# Side-chain choices in a minibinder against a bacterial ATP-binding protein

The target is a bacterial ATP-binding protein. Its binding site comprises two largely helical patches rich in aromatic residues, together with loops that offer hydrogen-bonding partners.

Target sequence: MNKLGTLYFFTGKMGAGKSTTAKKLEINKNAILLSEDDWLSQLYPNEITTFDDYLKYSKLIKPLLKEHIQRILKVGSNVVLDFPGNTKAQRSWLLSIATEIKANHELIFLNIDDEKCLERIKKRSIEEPSRKNFDTKETFEYVSSFFEEPLLSEGLNINEIKGSGTEI

The binder has 73 residues and meets the target with four strands, their neighbouring loops and a helix.

Starting design: SDLSKYDSTLVKSFPAGGLQVFLYAAKDKDGKKYLATVVFNSDGDIVFRQLRPASDVEEAVEEVVKEIEKAFQ

The predicted pose of the binder on its target:
């Protein structure tokens, strides 16, 4: 019998370094990195012109992505998901991908101080001028107000990274 | 939809279905008015953006809010 791959996914505030960490984990775990945004943009180029389009196509791809991820895990390959994971509902769906097939999982909790996240966001706004109006303290504070810290009751195998660390 | 080319002000923000919606009143260099919709996921990633002409910004805000609320029905 082949050993199942492990599913890796993330919780972390805006500016915590999820995308950077996901790329490192892809290499370090010899994993397949999947990003929800890449799938939508590649499958539906120029098709998303309204918010209703976004919701429709996002709904259509989710069950296909879940099945695809499960097939990868079943052949013994690790998967890293650069997917939203900051609410209990989001983490529950991500966790279900692994638990339905009895694969192992690990939640990487990027528990980075707000001040450090804001510092990284400010740096990004300078390096990527198209993000200047969006990479702001006001955006960070509003988005962060909906952040749901992972709880033990969620049944997650949590690997917590604190402070400014990016240790994987 | 590069909003950095506009004189813009955030005029409304609200949650919708686990997403965070930001509406900006924007003007181009000629003074033409727009409403910019920018939607963030829980990570702060932009998952949708749209720029629409809006001679009456308050009316455009009401229209966009109604459209977004209806999309979740």

The binder's helix and fourth strand cover the patch around target Phe51 and Tyr54, while its first three strands reach target Phe134, Tyr142 and Phe146. A binder loop carrying Ser42 and Asp43 makes polar contacts with target Lys18, Asn86 and Gln90.

Every effect comes from comparing predicted interfaces, so structures and outcomes alike are computed rather than measured. Each mutant is built on the best design so far and judged against it, and all substitutions are in the binder.

## The patch around target Phe51

A71R leaves the modelled interface about as good as before. In the binder's helix, Ala71 touches target Phe51 and Asp52. Arginine forms a salt bridge with Asp52, but both it and binder Phe72 lose contact with Phe51. Gain and loss may cancel, and the substitution is not kept.

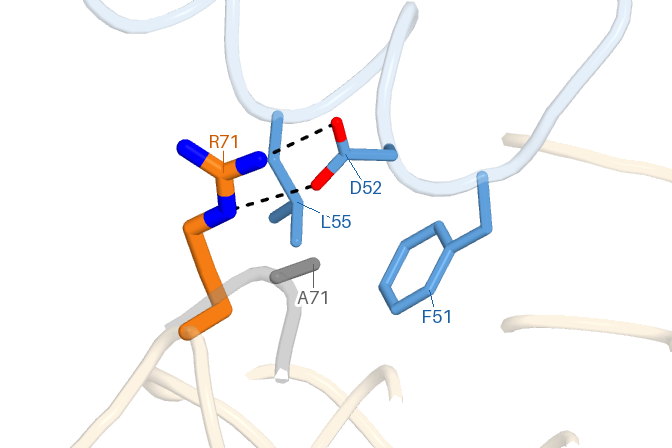
A71R is shown with target Phe51, Asp52 and Leu55, with the old side chain gray, the new one orange and target residues blue. The close-ups each come from a single predicted structure, whose polar contacts are dashed; the text goes by what most predictions agree on, which may be fewer bonds.

Combining P15V, F22L and A71I also has little predicted effect. Binder Val15 still meets target Phe146, but Leu22 gives up target Thr139, and positions 71 and 72 leave target Phe51. New contacts elsewhere, including binder Val21 against Phe51, may compensate. The starting design stays.

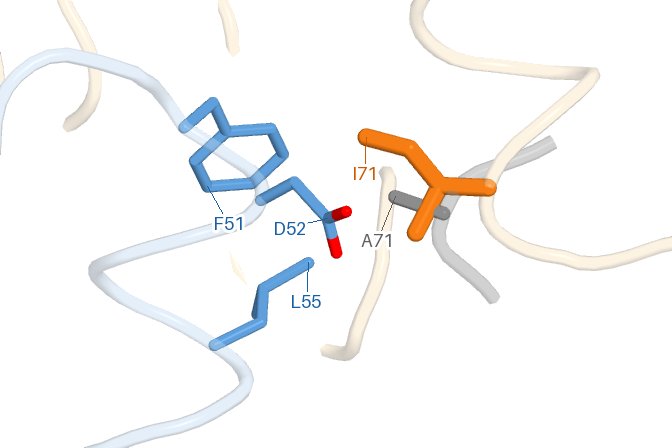
A71I is shown beside target Phe51, Asp52 and Leu55.

V47L is predicted to destabilize the complex and is set aside. Val47, on the binder's fourth strand, rests against target Tyr54. The mutant cannot be placed reliably on the target, so no new contacts explain the result. Possibly the shorter, β-branched valine suits this strand position better.

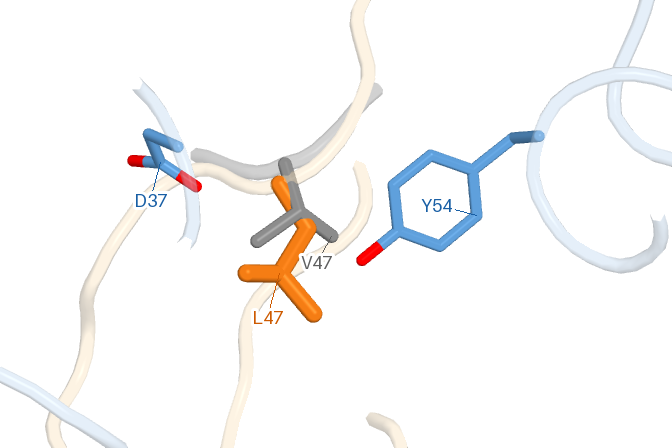
V47L appears with target Asp37 and Tyr54.

## The strands and loop facing target Tyr142 and Asn86

With Q20P, the modelled interface improves. On the binder's second strand, proline touches target Tyr142, Val143 and Phe146, just as glutamine does, and binder Phe40 now also reaches Val143. A compact, nonpolar residue probably fits this hydrophobic surface better than a long, polar one. This mutant becomes the best design so far.

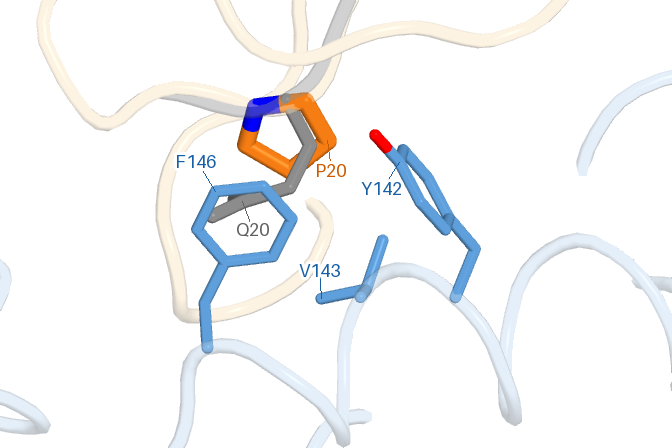
Q20P is drawn with target Tyr142, Val143 and Phe146.

Together, F14Y, Y24F and S42G are expected to reduce affinity, and none is retained. Binder Tyr14 makes a backbone hydrogen bond to target Tyr142, and Phe24 preserves the contact with target Phe134. In the loop, Gly42 keeps the backbone bond to target Asn86 but lacks the hydroxyl that bonds to target Gln90. That loss is a plausible cause, although it is not tested alone.

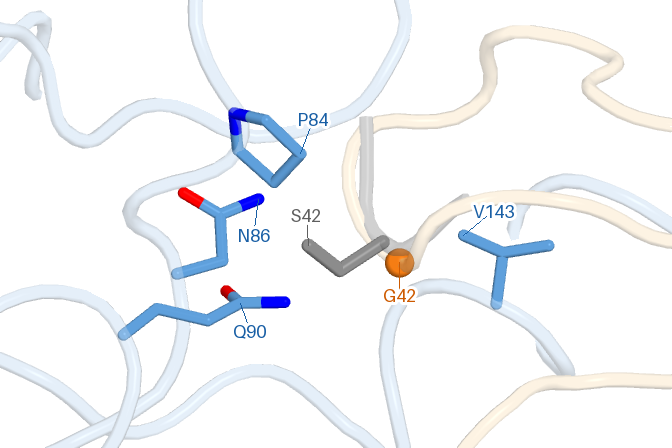
S42G is shown among target Pro84, Asn86, Gln90 and Val143.

## The aromatic contacts with target Ile48 to Leu55

The modelled interface deteriorates with K5S, A26V and F48A, which are discarded. Binder positions 5 and 26 have no persistent target contact before or after. Binder Phe48, however, spreads across target Ile48, Thr49, Thr50, Phe51 and Tyr54, a surface that alanine only grazes. The hydrogen bond from binder Gln50 to the Thr49 backbone also disappears. Removing the ring is the likeliest cause, though the other substitutions could affect the fold.

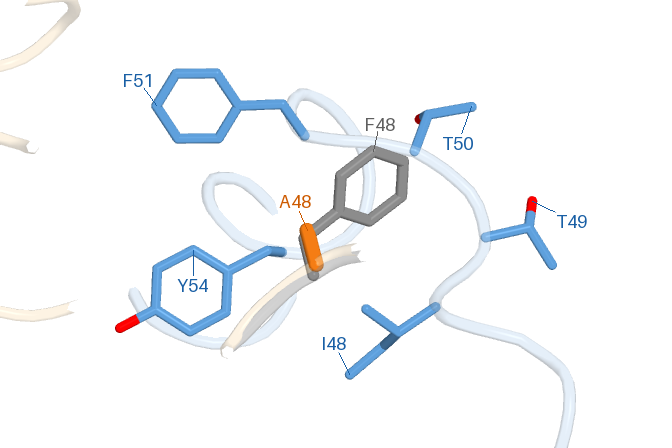
F48A appears with target Ile48, Thr49, Thr50, Phe51 and Tyr54.

F72Y makes little difference to predicted stability and is not adopted. Binder Phe72 lies against target Phe51 and Leu55, whereas tyrosine merely brushes Leu55. These helix contacts seem to contribute little in this design.

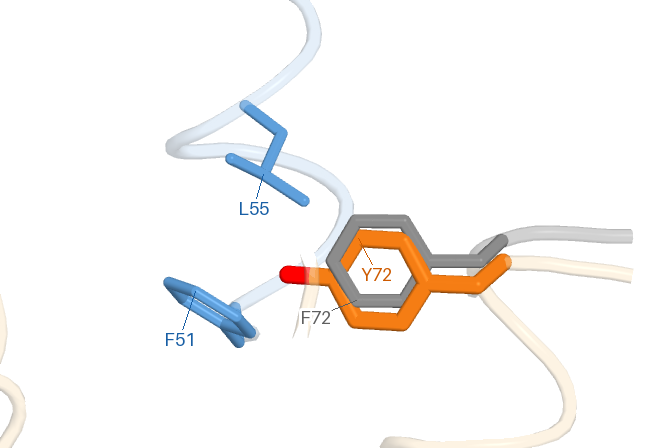
F72Y is shown beside target Phe51 and Leu55.

Pairing P20F with F48A is predicted to destabilize the complex, so neither is kept. Binder Phe20 loses target Tyr142, and Ala48 retains only target Phe51. The binder's loop also loses hydrogen bonds from Ser42 to target Gln90 and from Asp43 to target Asn86. Because both aromatic patches are disturbed at once, the cost cannot be divided between them.

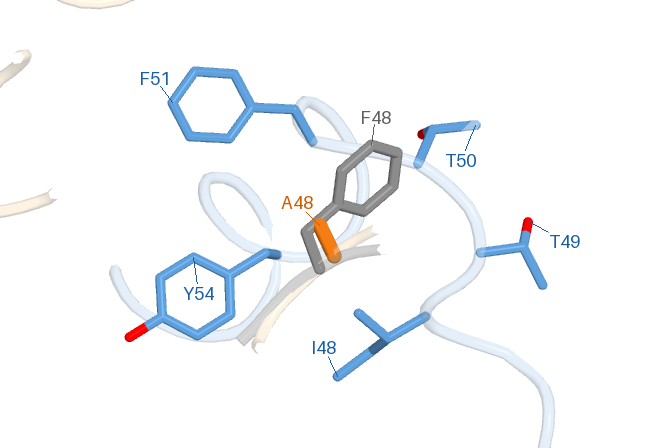
F48A is drawn against target Ile48 through Phe51 and Tyr54.

## The polar loop and the first two strands

S42T with F72Q greatly improves the modelled interface, and both are carried forward. Binder Thr42 keeps serine's hydrogen bonds to target Asn86 and Gln90, while Gln72 abandons target Phe51 and Leu55. These contacts do not explain so large a gain. Threonine's branched side chain may steady the loop, but neither substitution can be credited separately.

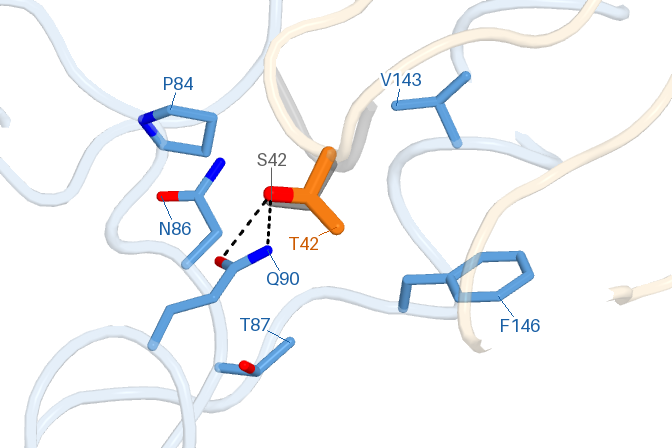
S42T is shown with target residues including Pro84, Asn86, Thr87 and Gln90.

Predicted affinity falls with L10F and F14I, both on the first strand, and the pair is dropped. Binder Phe10 touches target Glu138 as leucine does, and Ile14 makes a backbone hydrogen bond to target Tyr142. Binder Leu3 loses its backbone bond to target Asn133, but the cause of the decline remains unclear.

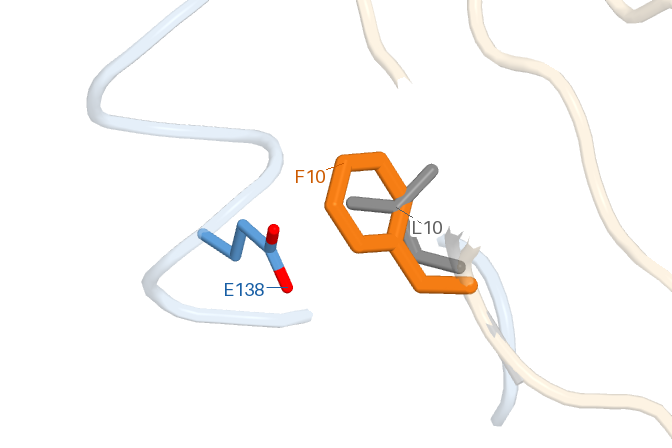
L10F appears next to target Glu138.

L19F leaves expected affinity essentially unchanged. Binder Leu19 only skims target Tyr54 and Phe146, while phenylalanine settles against target Phe51, Tyr54 and Leu55. Additional contact evidently need not make a better interface, and leucine stays.

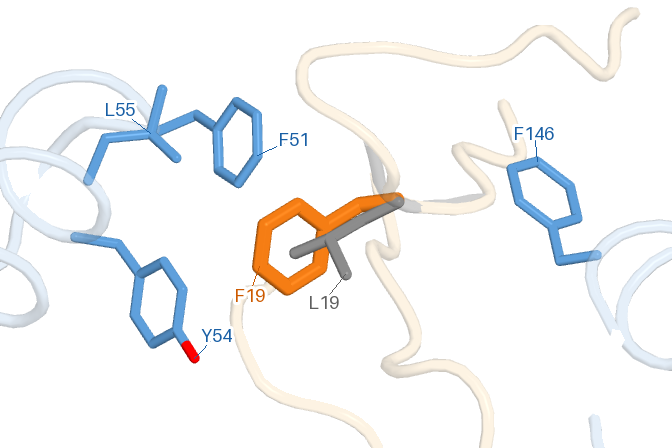
L19F is shown among target Phe51, Tyr54, Leu55 and Phe146.

## The surfaces near target Glu138 and Phe51

The mutant carrying S13K, A71L and Q72F is predicted to stabilize the complex and becomes the best design so far. On the first strand, binder Lys13 keeps the contact with target Tyr142 and adds a salt bridge to target Glu138. In the helix, Leu71 reaches beyond target Asp52 to Phe51 and Leu55, both of which the restored binder Phe72 also touches. Charge pairing and hydrophobic burial may each contribute.

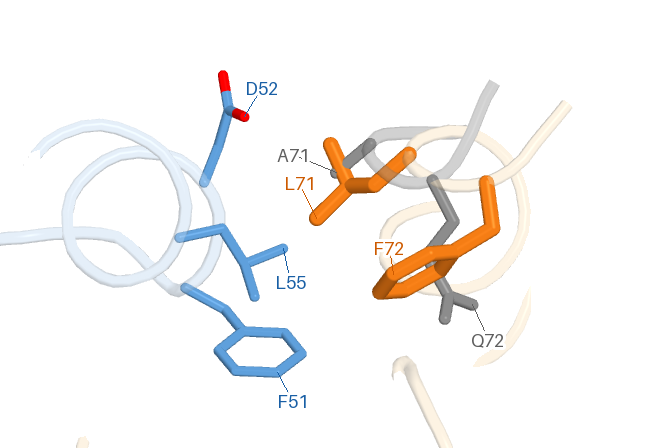
A71L and Q72F are drawn with target Phe51, Asp52 and Leu55.

With F48W, the modelled interface neither improves nor deteriorates appreciably. Binder Trp48 hydrogen bonds to the backbone of target Thr49 and Thr50, but it covers less of the target loop, and binder Gln50 loses its own bond to Thr49. The exchange appears even, and phenylalanine is retained.

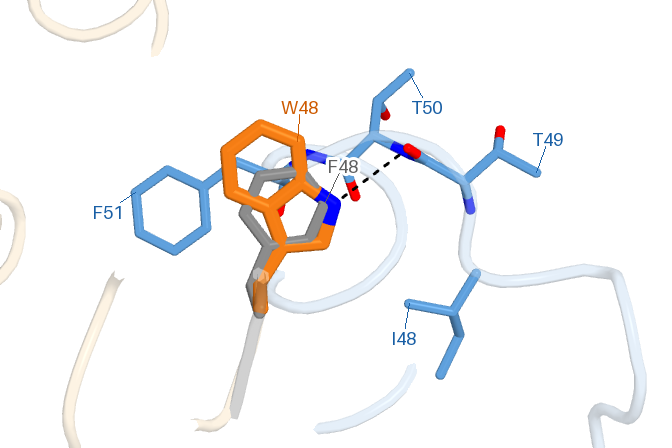
F48W appears with target Ile48, Thr49, Thr50 and Phe51.

K13E, F14L and I46Y together are expected to reduce affinity and are not carried forward. Binder Glu13 replaces the salt bridge to target Glu138 with a like charge, a reasonable suspect. Binder Leu14 bonds through its backbone to target Tyr142, and Tyr46 still meets target Phe134. The binder's helix also loses contacts with target Phe51 and Leu55, so charge may be only part of the explanation.

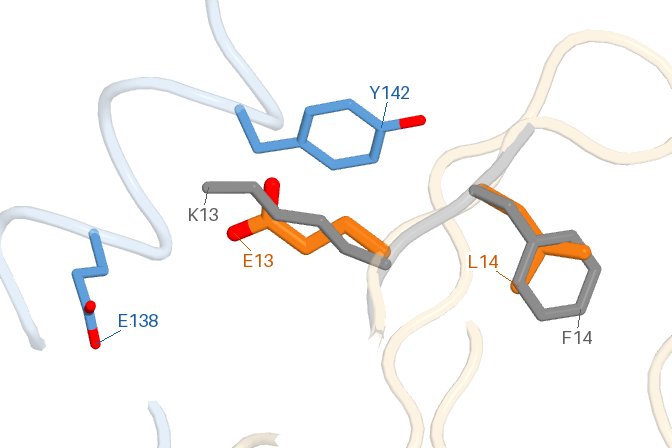
K13E and F14L are shown beside target Glu138 and Tyr142.

## The target helix from Thr139 to Phe146

Under P20Y, F22H and F72M, the modelled interface deteriorates sharply, and all are rejected. Binder Tyr20 touches the same residues as proline, but binder Phe40 loses target Val143, perhaps through crowding. Binder His22 gives up target Thr139, and Met72 gives up target Phe51. Contacts with target Asn133 and Glu138 are also lost, so the damage may have several sources.

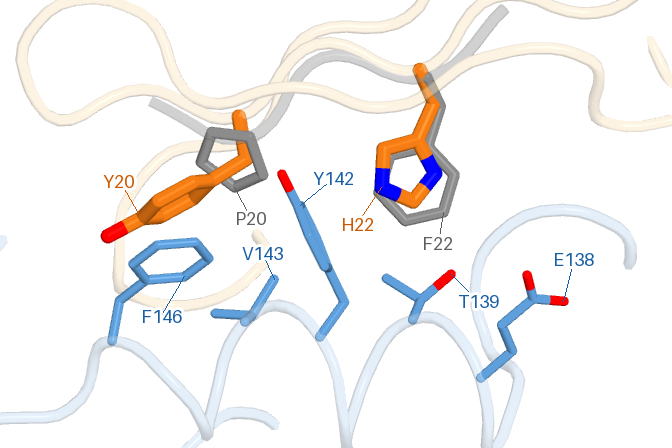
P20Y and F22H appear with target Glu138, Thr139, Tyr142, Val143 and Phe146.

P15S is predicted to be about neutral and is not kept. Binder Ser15 maintains the contact with target Phe146 and adds a backbone hydrogen bond to target Tyr142. Binder Leu3 meanwhile loses its bond to target Asn133, which may offset the gain.

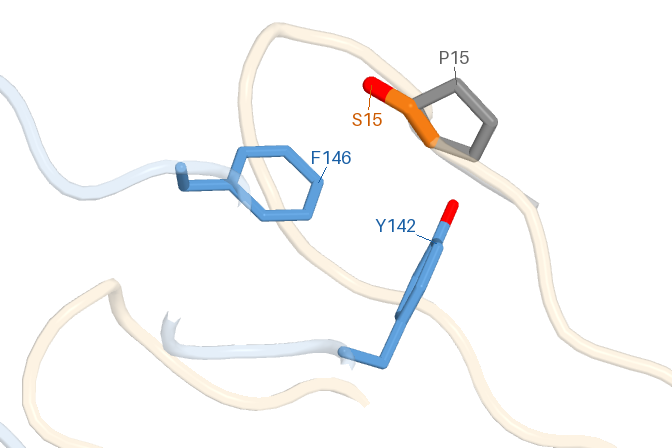
P15S is drawn with target Tyr142 and Phe146.

Expected affinity holds roughly steady with P20A, so proline remains. Binder Ala20 keeps target Tyr142 and Phe146 but loses Val143, while binder Thr42 gains contact with Phe146. This suggests that small size matters more here than proline's ring.

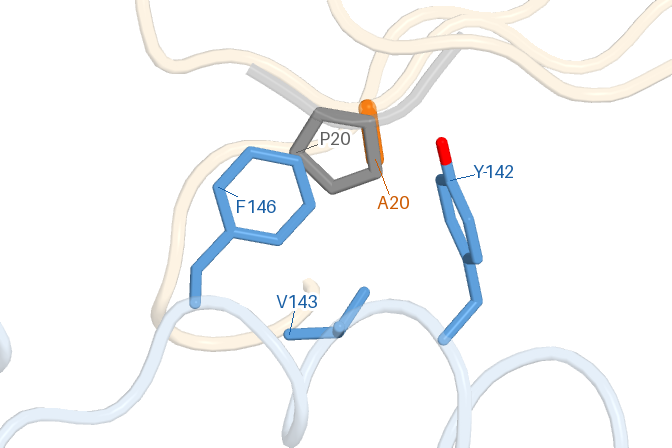
P20A is shown with target Tyr142, Val143 and Phe146.

## The interface as a whole

The best design overall carries S13K, Q20P, S42T and A71L, with position 72 back at phenylalanine. Its interface is confidently predicted and far better than that modelled for the starting design.

Final design: SDLSKYDSTLVKKFPAGGLPVFLYAAKDKDGKKYLATVVFNTDGDIVFRQLRPASDVEEAVEEVVKEIEKLFQ

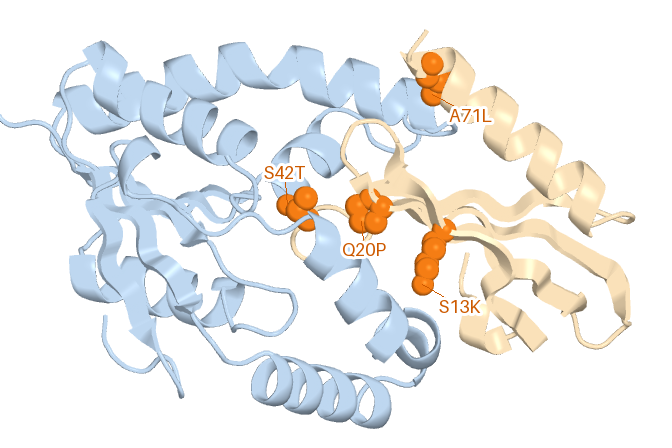
The final complex is shown with the target pale blue, the binder pale orange and side chains that differ from the start as orange spheres.

The predictions favor a binder that covers both aromatic patches and preserves its polar loop contacts. Around target Phe51 and Tyr54, they favor a large aromatic residue at binder position 48 and valine at 47. Leucine at 71 belongs to an improved combination, while position 72 is more tolerant. Against target Tyr142, Val143 and Phe146, binder position 20 is best kept small and nonpolar, beside phenylalanines at 22 and 40.

Combined substitutions also support, less directly, a hydroxyl-bearing residue such as threonine at binder position 42 for target Gln90, and lysine at 13 for target Glu138. The predictions argue against leucine at 47 and, on the evidence of combinations, against alanine at 48, bulky rings at 20, glycine at 42 and a negative charge at 13.